# Engineering a nanobody against Immunity protein 30

The target is bacterial Immunity protein 30: MFNRRHIMKKNLKEAVESKNEHRLMQCLDYRRSDSFDNDCYEYIEKALVGTWHSRHEDLVDTIYLERLTDDRFVDPILNIALDQEQFRWYDDELEATLRKCVHALKTINTEKSNQALRKLENLNNDNVKYALEMWEVK

The starting nanobody, numbered sequentially along its chain, is: QVQLQESGGGLVQAGGSLRLSCTTSGFTDSIGLVSWFRQAPGEEREFVGRIIRGSGGTRYADSVKGRFTISRDNAKNTFYLQMNSLKTEDTAVYYCAARDDDGYTTYWGQGTQVTVSS

Co-folded model of the target and the binder:
Amino acid sequence: MFNRRHIMKKNLKEAVESKNEHRLMQCLDYRRSDSFDNDCYEYIEKALVGTWHSRHEDLVDTIYLERLTDDRFVDPILNIALDQEQFRWYDDELEATLRKCVHALKTINTEKSNQALRKLENLNNDNVKYALEMWEVK
Amino acid sequence: QVQLQESGGGLVQAGGSLRLSCTTSGFTDSIGLVSWFRQAPGEEREFVGRIIRGSGGTRYADSVKGRFTISRDNAKNTFYLQMNSLKTEDTAVYYCAARDDDGYTTYWGQGTQVTVSS
């Protein structure tokens, strides 16, 4: 019987290496009981920078919700936030993917992620402002 | 299922105009937005623009902004790409894509060839 973490890594690796969006979607399925661990981070990073799929919102949301706090994700998340045409063409006016990028960077909470957040603040975008307000202590 | 069919491609001289159509059929009420992409030989697929079905809000790639316009027919499930001031660099296969309201499903058309001659 296979270890569930080994199967998760194998499936994610195969989805990314074959550039198979459907298989990537299955790997990100919320019905999984296990969180991604550090062994998966290489493939999560490759998926974040990949242009062969349209699942960047799910990837960023996964980083936020599972608290995958690794600096390797910072530049990919920043690129998703800054390049709507390539990575979040499907965002409507609420820009859910952009807001989730802010949440993921806040969750990572390192010097590098905070520098990326300051770049997003300079966009003067209302959705970025609203996402940041959820993290304010008042 | 949603099905997409592009039409209106062809050969046009630089500086000319062309209008592409994307006709949608099937469970079209679930479509949240429609996007246009293009792909030249040996290149990756490139975003052209999109229209949000509900609000009608549009967004365009910088390379086509001011020259291309996306619209929809209010009475039909047809979306248009009006291409003006065409350049040889606009030569590509053009695809429409529909994103379902479920946030997961994307449907693609088969593509239509646009060739811009100098």

Every structure and every change in binding described here is computed rather than measured.

## Round 1: R53N/Y104L

The R53N/Y104L variant shows reduced predicted binding relative to its parent, the starting nanobody. In CDR3, Y104 rests against target M25 and R55. Leucine keeps a backbone hydrogen bond to R55 but loses this packing, which may need a broader, flatter side chain. Position 53 in CDR2 makes no lasting contact before or after, although nearby binder S55 loses its hydrogen bond to target E93. The parent is kept.

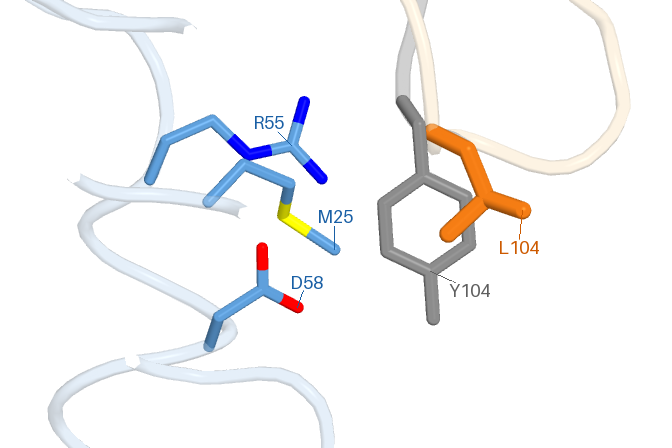
Y104L near target M25, R55 and D58, with the old side chain gray, the new one orange and target residues blue. These views use one predicted model apiece and draw its polar contacts as dashes; the discussion ignores those that don't recur across predictions.

## Round 2: R99Q/G103D/Y104A

The R99Q/G103D/Y104A mutant is classed as strongly affinity-reducing in the predictions. The parent's R99, in CDR3, hydrogen-bonds to target S54 and lies against W89 and Y90. The variant cannot be placed reliably, so any explanation is an inference: glutamine shortens that reach, while alanine removes the ring at 104. Binder G103 only grazes target R55, and the effect of aspartate there is unclear.

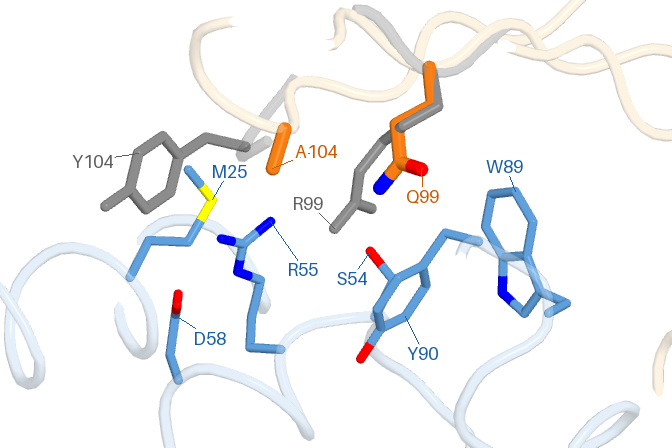
R99Q and Y104A overlaid on the parent's pose, near target M25, S54, R55, W89 and Y90.

## Round 3: G57Y/D100G/Y104L

Set against the parent, G57Y/D100G/Y104L is predicted to be a much weaker binder. Binder G57 in CDR2 originally brushes target E93, and D100 in CDR3 has no stable partner on the target. No dependable complex emerges. Besides the loss of the ring at 104, removing one glycine and adding another may change the shapes these loops prefer.

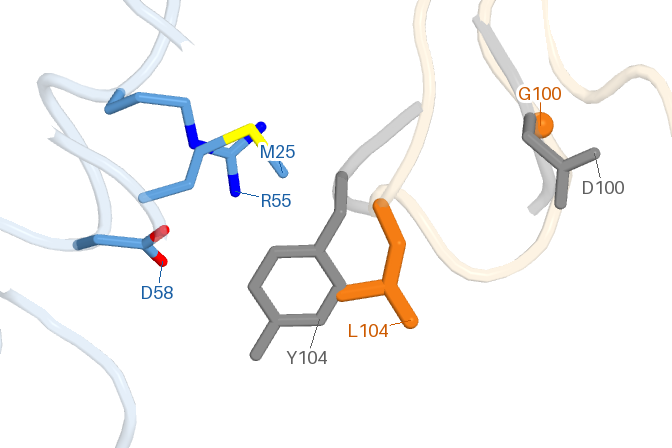
Y104L and D100G on the parent's pose, with target M25, R55 and D58.

## Round 4: I52Y/R53N/Y104L

With I52Y/R53N/Y104L applied, binding is expected to fall sharply. The parent's I52, in CDR2, sits against target D92 and E93, but the variant's placement is uncertain. The other two substitutions are already unfavorable as a pair in round 1, so this result says little about tyrosine at 52 in other backgrounds.

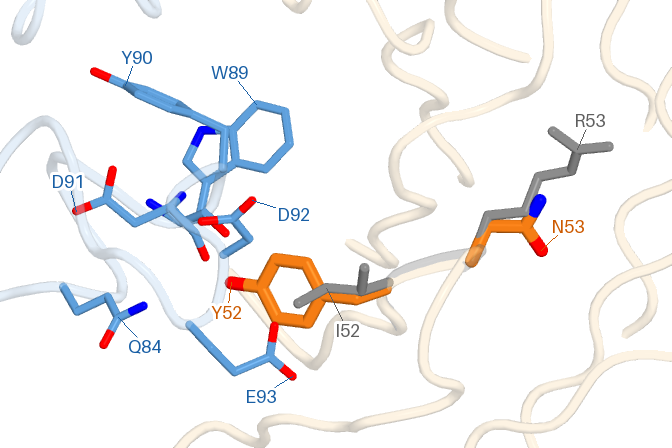
I52Y and R53N on the parent's pose, with target Q84 and W89 through E93.

## Round 5: S35D/R50G/G103A

In the S35D/R50G/G103A variant, predicted recognition of the target is far poorer. Binder S35 in CDR1 originally touches target W89, and R50 in CDR2 hydrogen-bonds to the backbone of target D91. Aspartate would put a charge beside a largely nonpolar ring, and glycine removes the arginine side chain. Either could hurt, but with no credible complex their effects cannot be separated from that of G103A.

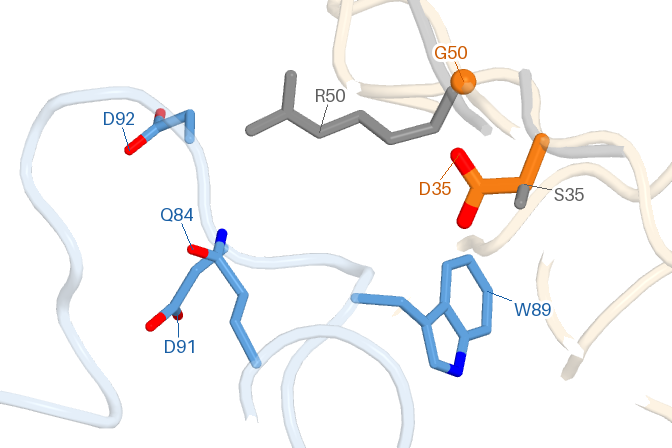
R50G and S35D on the parent's pose, near target Q84, W89, D91 and D92.

## Round 6: Y104K/T105N

The Y104K/T105N variant shows greatly reduced predicted binding and no well-defined orientation. Lysine would replace the ring lying against target M25 and R55 with a flexible, positive side chain that R55 may repel. Binder T105 in CDR3 has no persistent contact to lose, and asparagine's own effect is not isolated.

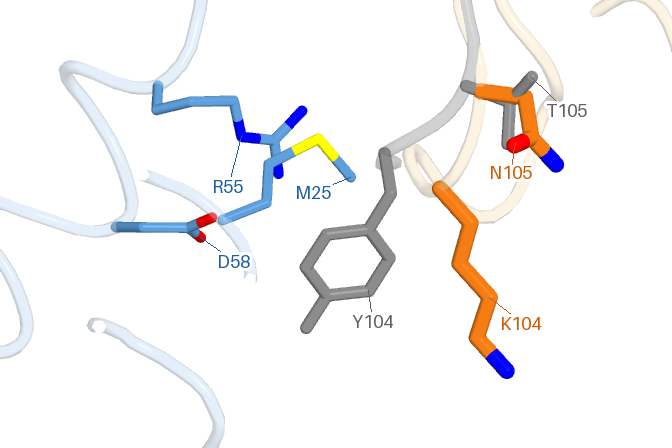
Y104K and T105N on the parent's pose, beside target M25, R55 and D58.

## Round 7: D29S/R53N

The predictions class D29S/R53N as affinity-reducing. Neither D29 in CDR1 nor R53 in CDR2 steadily engages the target in the parent, and the variant's position is unresolved. The contacts do not explain this loss.

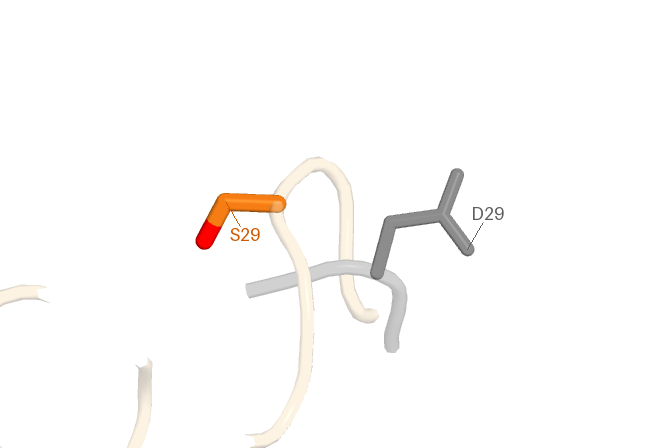
D29S on the parent's pose, with no target residue close enough to draw.

## Round 8: G57S/Y104L

Compared with the parent, G57S/Y104L is modelled as a much weaker binder, with no trustworthy placement. Leucine again removes the ring that meets target M25 and R55. Serine may add a cost by restricting the CDR2 backbone near target E93. The starting nanobody remains the parent.

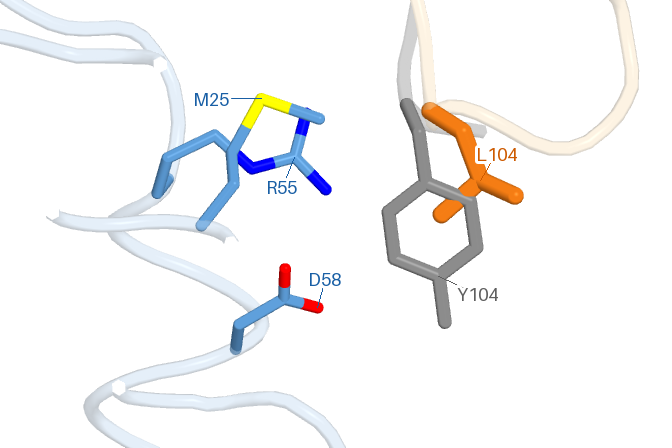
Y104L on the parent's pose, next to target M25, R55 and D58.

## Round 9: I52V/G103S/T105N

With I52V/G103S/T105N applied, predicted binding is enhanced, and this variant becomes the parent. The smaller V52 keeps contact with target D92 but gives up E93. In CDR3, S103 makes a backbone hydrogen bond to target R55, and N105 also bonds to R55, as suits an amide that can accept hydrogen bonds from arginine.

Neighboring contacts shift too. Binder R99 loses its bond to target S54, escapes the like charge of R55 and forms a salt bridge with E57. Binder Y104 now lies against target E57 and D58. Better polar pairing along CDR3 plausibly explains the gain, though no single substitution can take the credit.

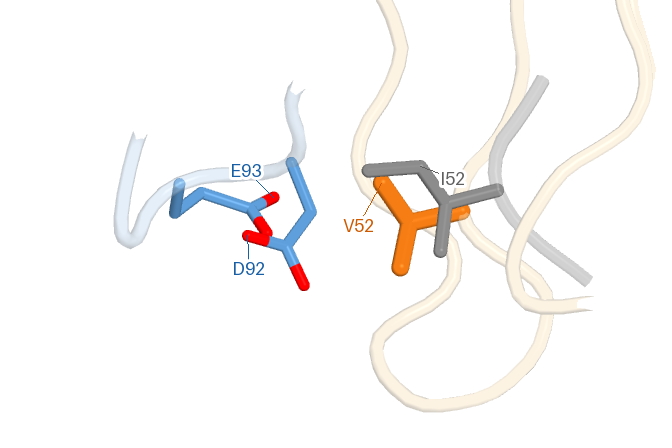
I52V beside target D92 and E93.

## Round 10: G57Y/Y104L/N105T

In the G57Y/Y104L/N105T variant, computed recognition is poorer, and the nanobody sits differently. The parent's Y104 contacts target R55, E57 and D58 and hydrogen-bonds to target K100, whereas leucine meets target V49 instead. Restoring threonine at 105 loses the bond to R55, and binder Y57 only skims target S54. The loss probably reflects CDR3 giving up its polar partners. The round 9 parent stays.

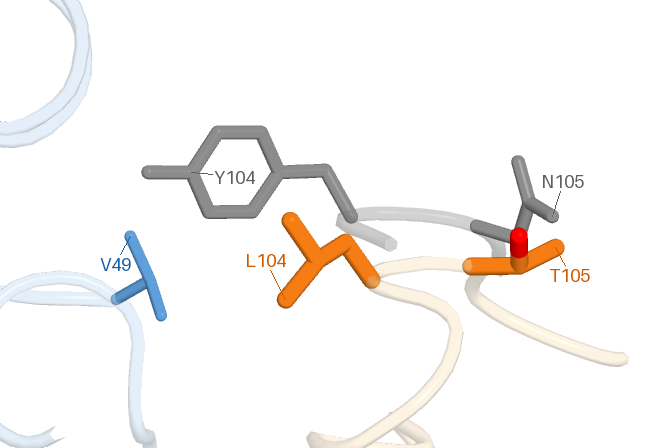
Y104L and N105T with target V49, the parent overlaid on the new pose.

## Round 11: L33Y/S103A

The L33Y/S103A variant shows much lower predicted binding and yields no reliable complex. In CDR1, L33 fits against target W89 and Y90, where a larger tyrosine might crowd the rings. Binder S103 bonds to target R55 through the backbone, which alanine could in principle still do, although it may alter the loop.

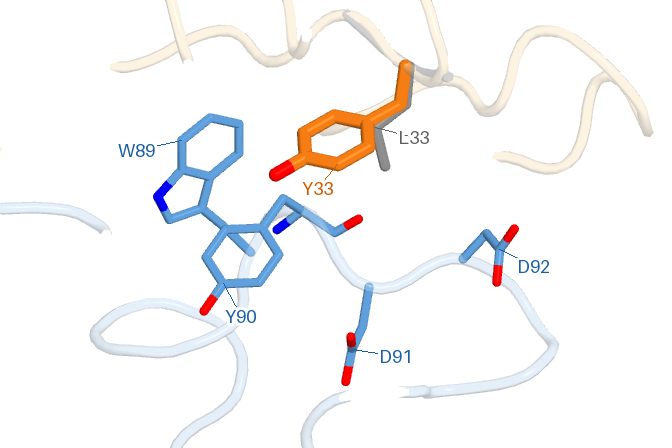
L33Y on the parent's pose, near target W89, Y90, D91 and D92.

## Round 12: R59S/N105E

The R59S/N105E mutant is predicted to be strongly affinity-reducing, and its orientation is uncertain. In CDR2, R59 hydrogen-bonds to target Q84 and forms a salt bridge with E85; serine lacks both its reach and its charge. Glutamate at 105 might pair with target R55 in place of asparagine, but it also brings negative charge toward a largely acidic surface.

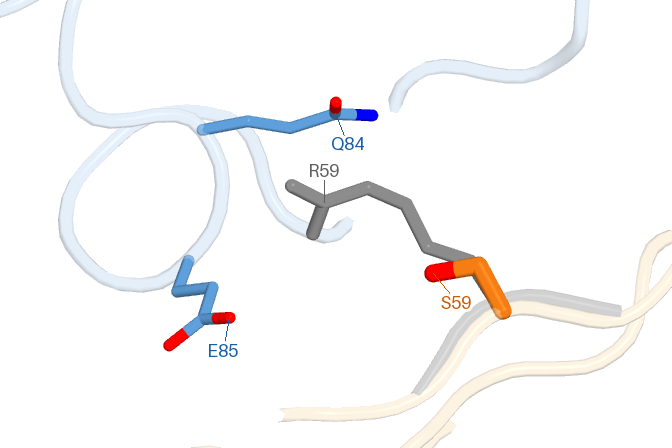
R59S on the parent's pose, beside target Q84 and E85.

## Round 13: S35G/R99N

Set against the parent, S35G/R99N is computed to be a far weaker binder, without a convincing bound structure. Glycine removes the small side chain touching target W89. Asparagine, short and neutral, cannot reproduce the salt bridge from binder R99 to target E57 and probably covers less of W89 and Y90.

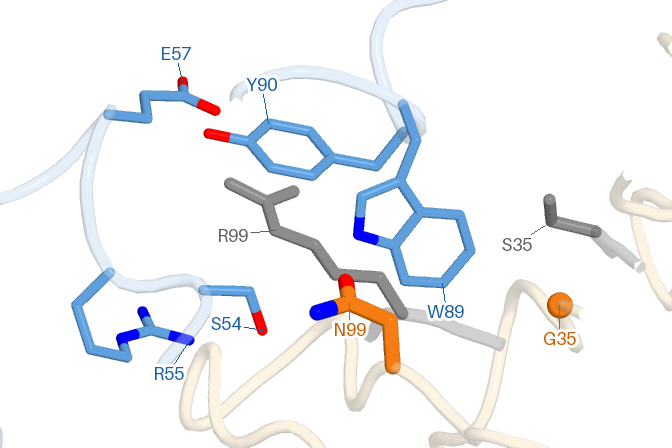
R99N and S35G with target S54, R55, E57, W89 and Y90.

## Round 14: R50K/R99W

With R50K/R99W applied, binding is expected to be greatly reduced. Lysine keeps the charge at 50 but may miss arginine's hydrogen bond to the target D91 backbone. Tryptophan at 99 offers packing surface but no charge for target E57. Both readings are tentative because the variant cannot be positioned with confidence.

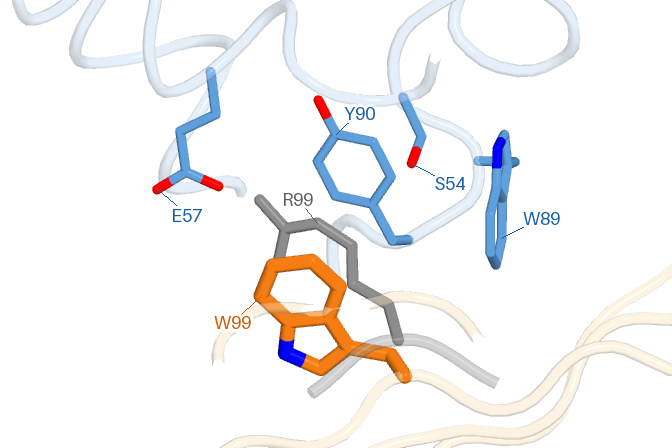
R99W on the parent's pose, near target S54, E57, W89 and Y90.

## Round 15: V52Y/Y104H

In the V52Y/Y104H variant, predicted recognition is far better, and both substitutions are carried forward. Binder Y52 spans target D92 and E93, where valine reaches only D92. Binder H104 gives up tyrosine's bond to target K100 but stays against E57, hydrogen-bonds to D58 and makes a backbone hydrogen bond to R55. A compact polar ring appears to suit this acidic patch, although the two substitutions are not tested separately.

Elsewhere, binder L33 gains contact with target D92, and binder A97 with target W89. The improvement comes even though binder S35 and F47 leave W89, R50 loses its bond to target D91, and binder D101 approaches the like-charged D92. Tyrosine at 52 also occurs in the unfavorable round 4 variant, so a residue should not be dismissed on one combination.

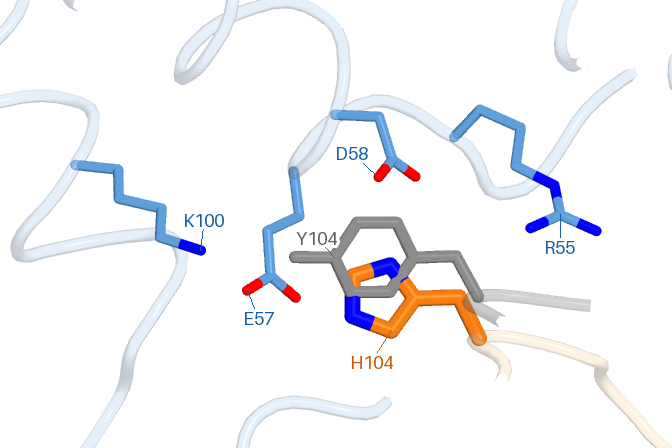
Y104H among target R55, E57, D58 and K100.

## Round 16: L33I/Y52M/A97H

The L33I/Y52M/A97H mutant is classed as strongly affinity-reducing in the predictions, with no dependable placement. In the parent, L33 meets target Y90 and D92, Y52 covers D92 and E93, and A97 in CDR3 touches W89. Isoleucine changes the branching, methionine removes a flat ring, and histidine may be too bulky beside W89. Any of these could spoil the fit, and the parent is kept.

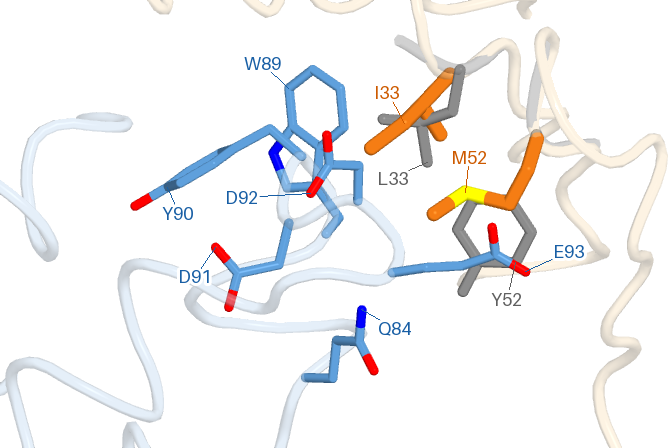
Y52M and L33I on the parent's pose, with target Q84 and W89 through E93.

## What the target wants from a binder

The best design is the round 15 variant, which carries I52Y/G103S/Y104H/T105N and is predicted to bind far better than the starting nanobody.

Its sequence is: QVQLQESGGGLVQAGGSLRLSCTTSGFTDSIGLVSWFRQAPGEEREFVGRIYRGSGGTRYADSVKGRFTISRDNAKNTFYLQMNSLKTEDTAVYYCAARDDDSHNTYWGQGTQVTVSS

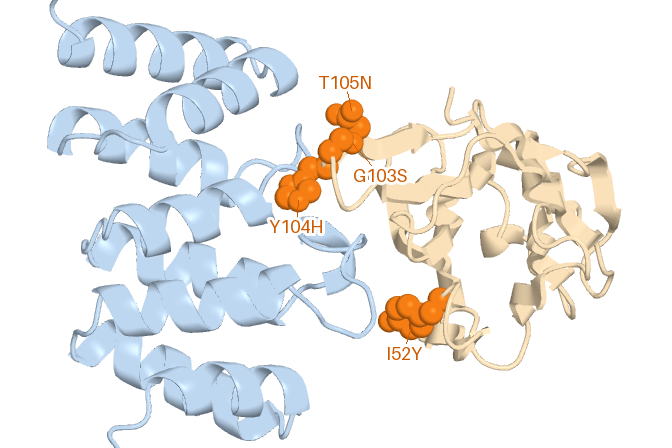
The final complex, with the target pale blue, the binder pale orange and side chains that differ from the start as orange spheres.

The predictions favor close packing around the target loop bearing W89 and Y90. Binder F37, A97, T106 and W108 surround W89, while L33 and R99 meet Y90. Alongside, they favor a tyrosine ring at 52 across target D92 and E93, supported by hydrogen bonds from binder S55 to E93 and from R50 to target Q84.

At target R55, E57 and D58, they favor matched polar groups in CDR3: a long, positive arginine at 99, a hydrogen-bonding ring at 104, and asparagine at 105 together with serine at 103.

They disfavor variants that replace R50 or R99, put leucine, alanine or lysine at 104, or add bulk at 33, 57 or 97. Because every round combines substitutions, these preferences are best established for the combinations and remain inferences for individual residues.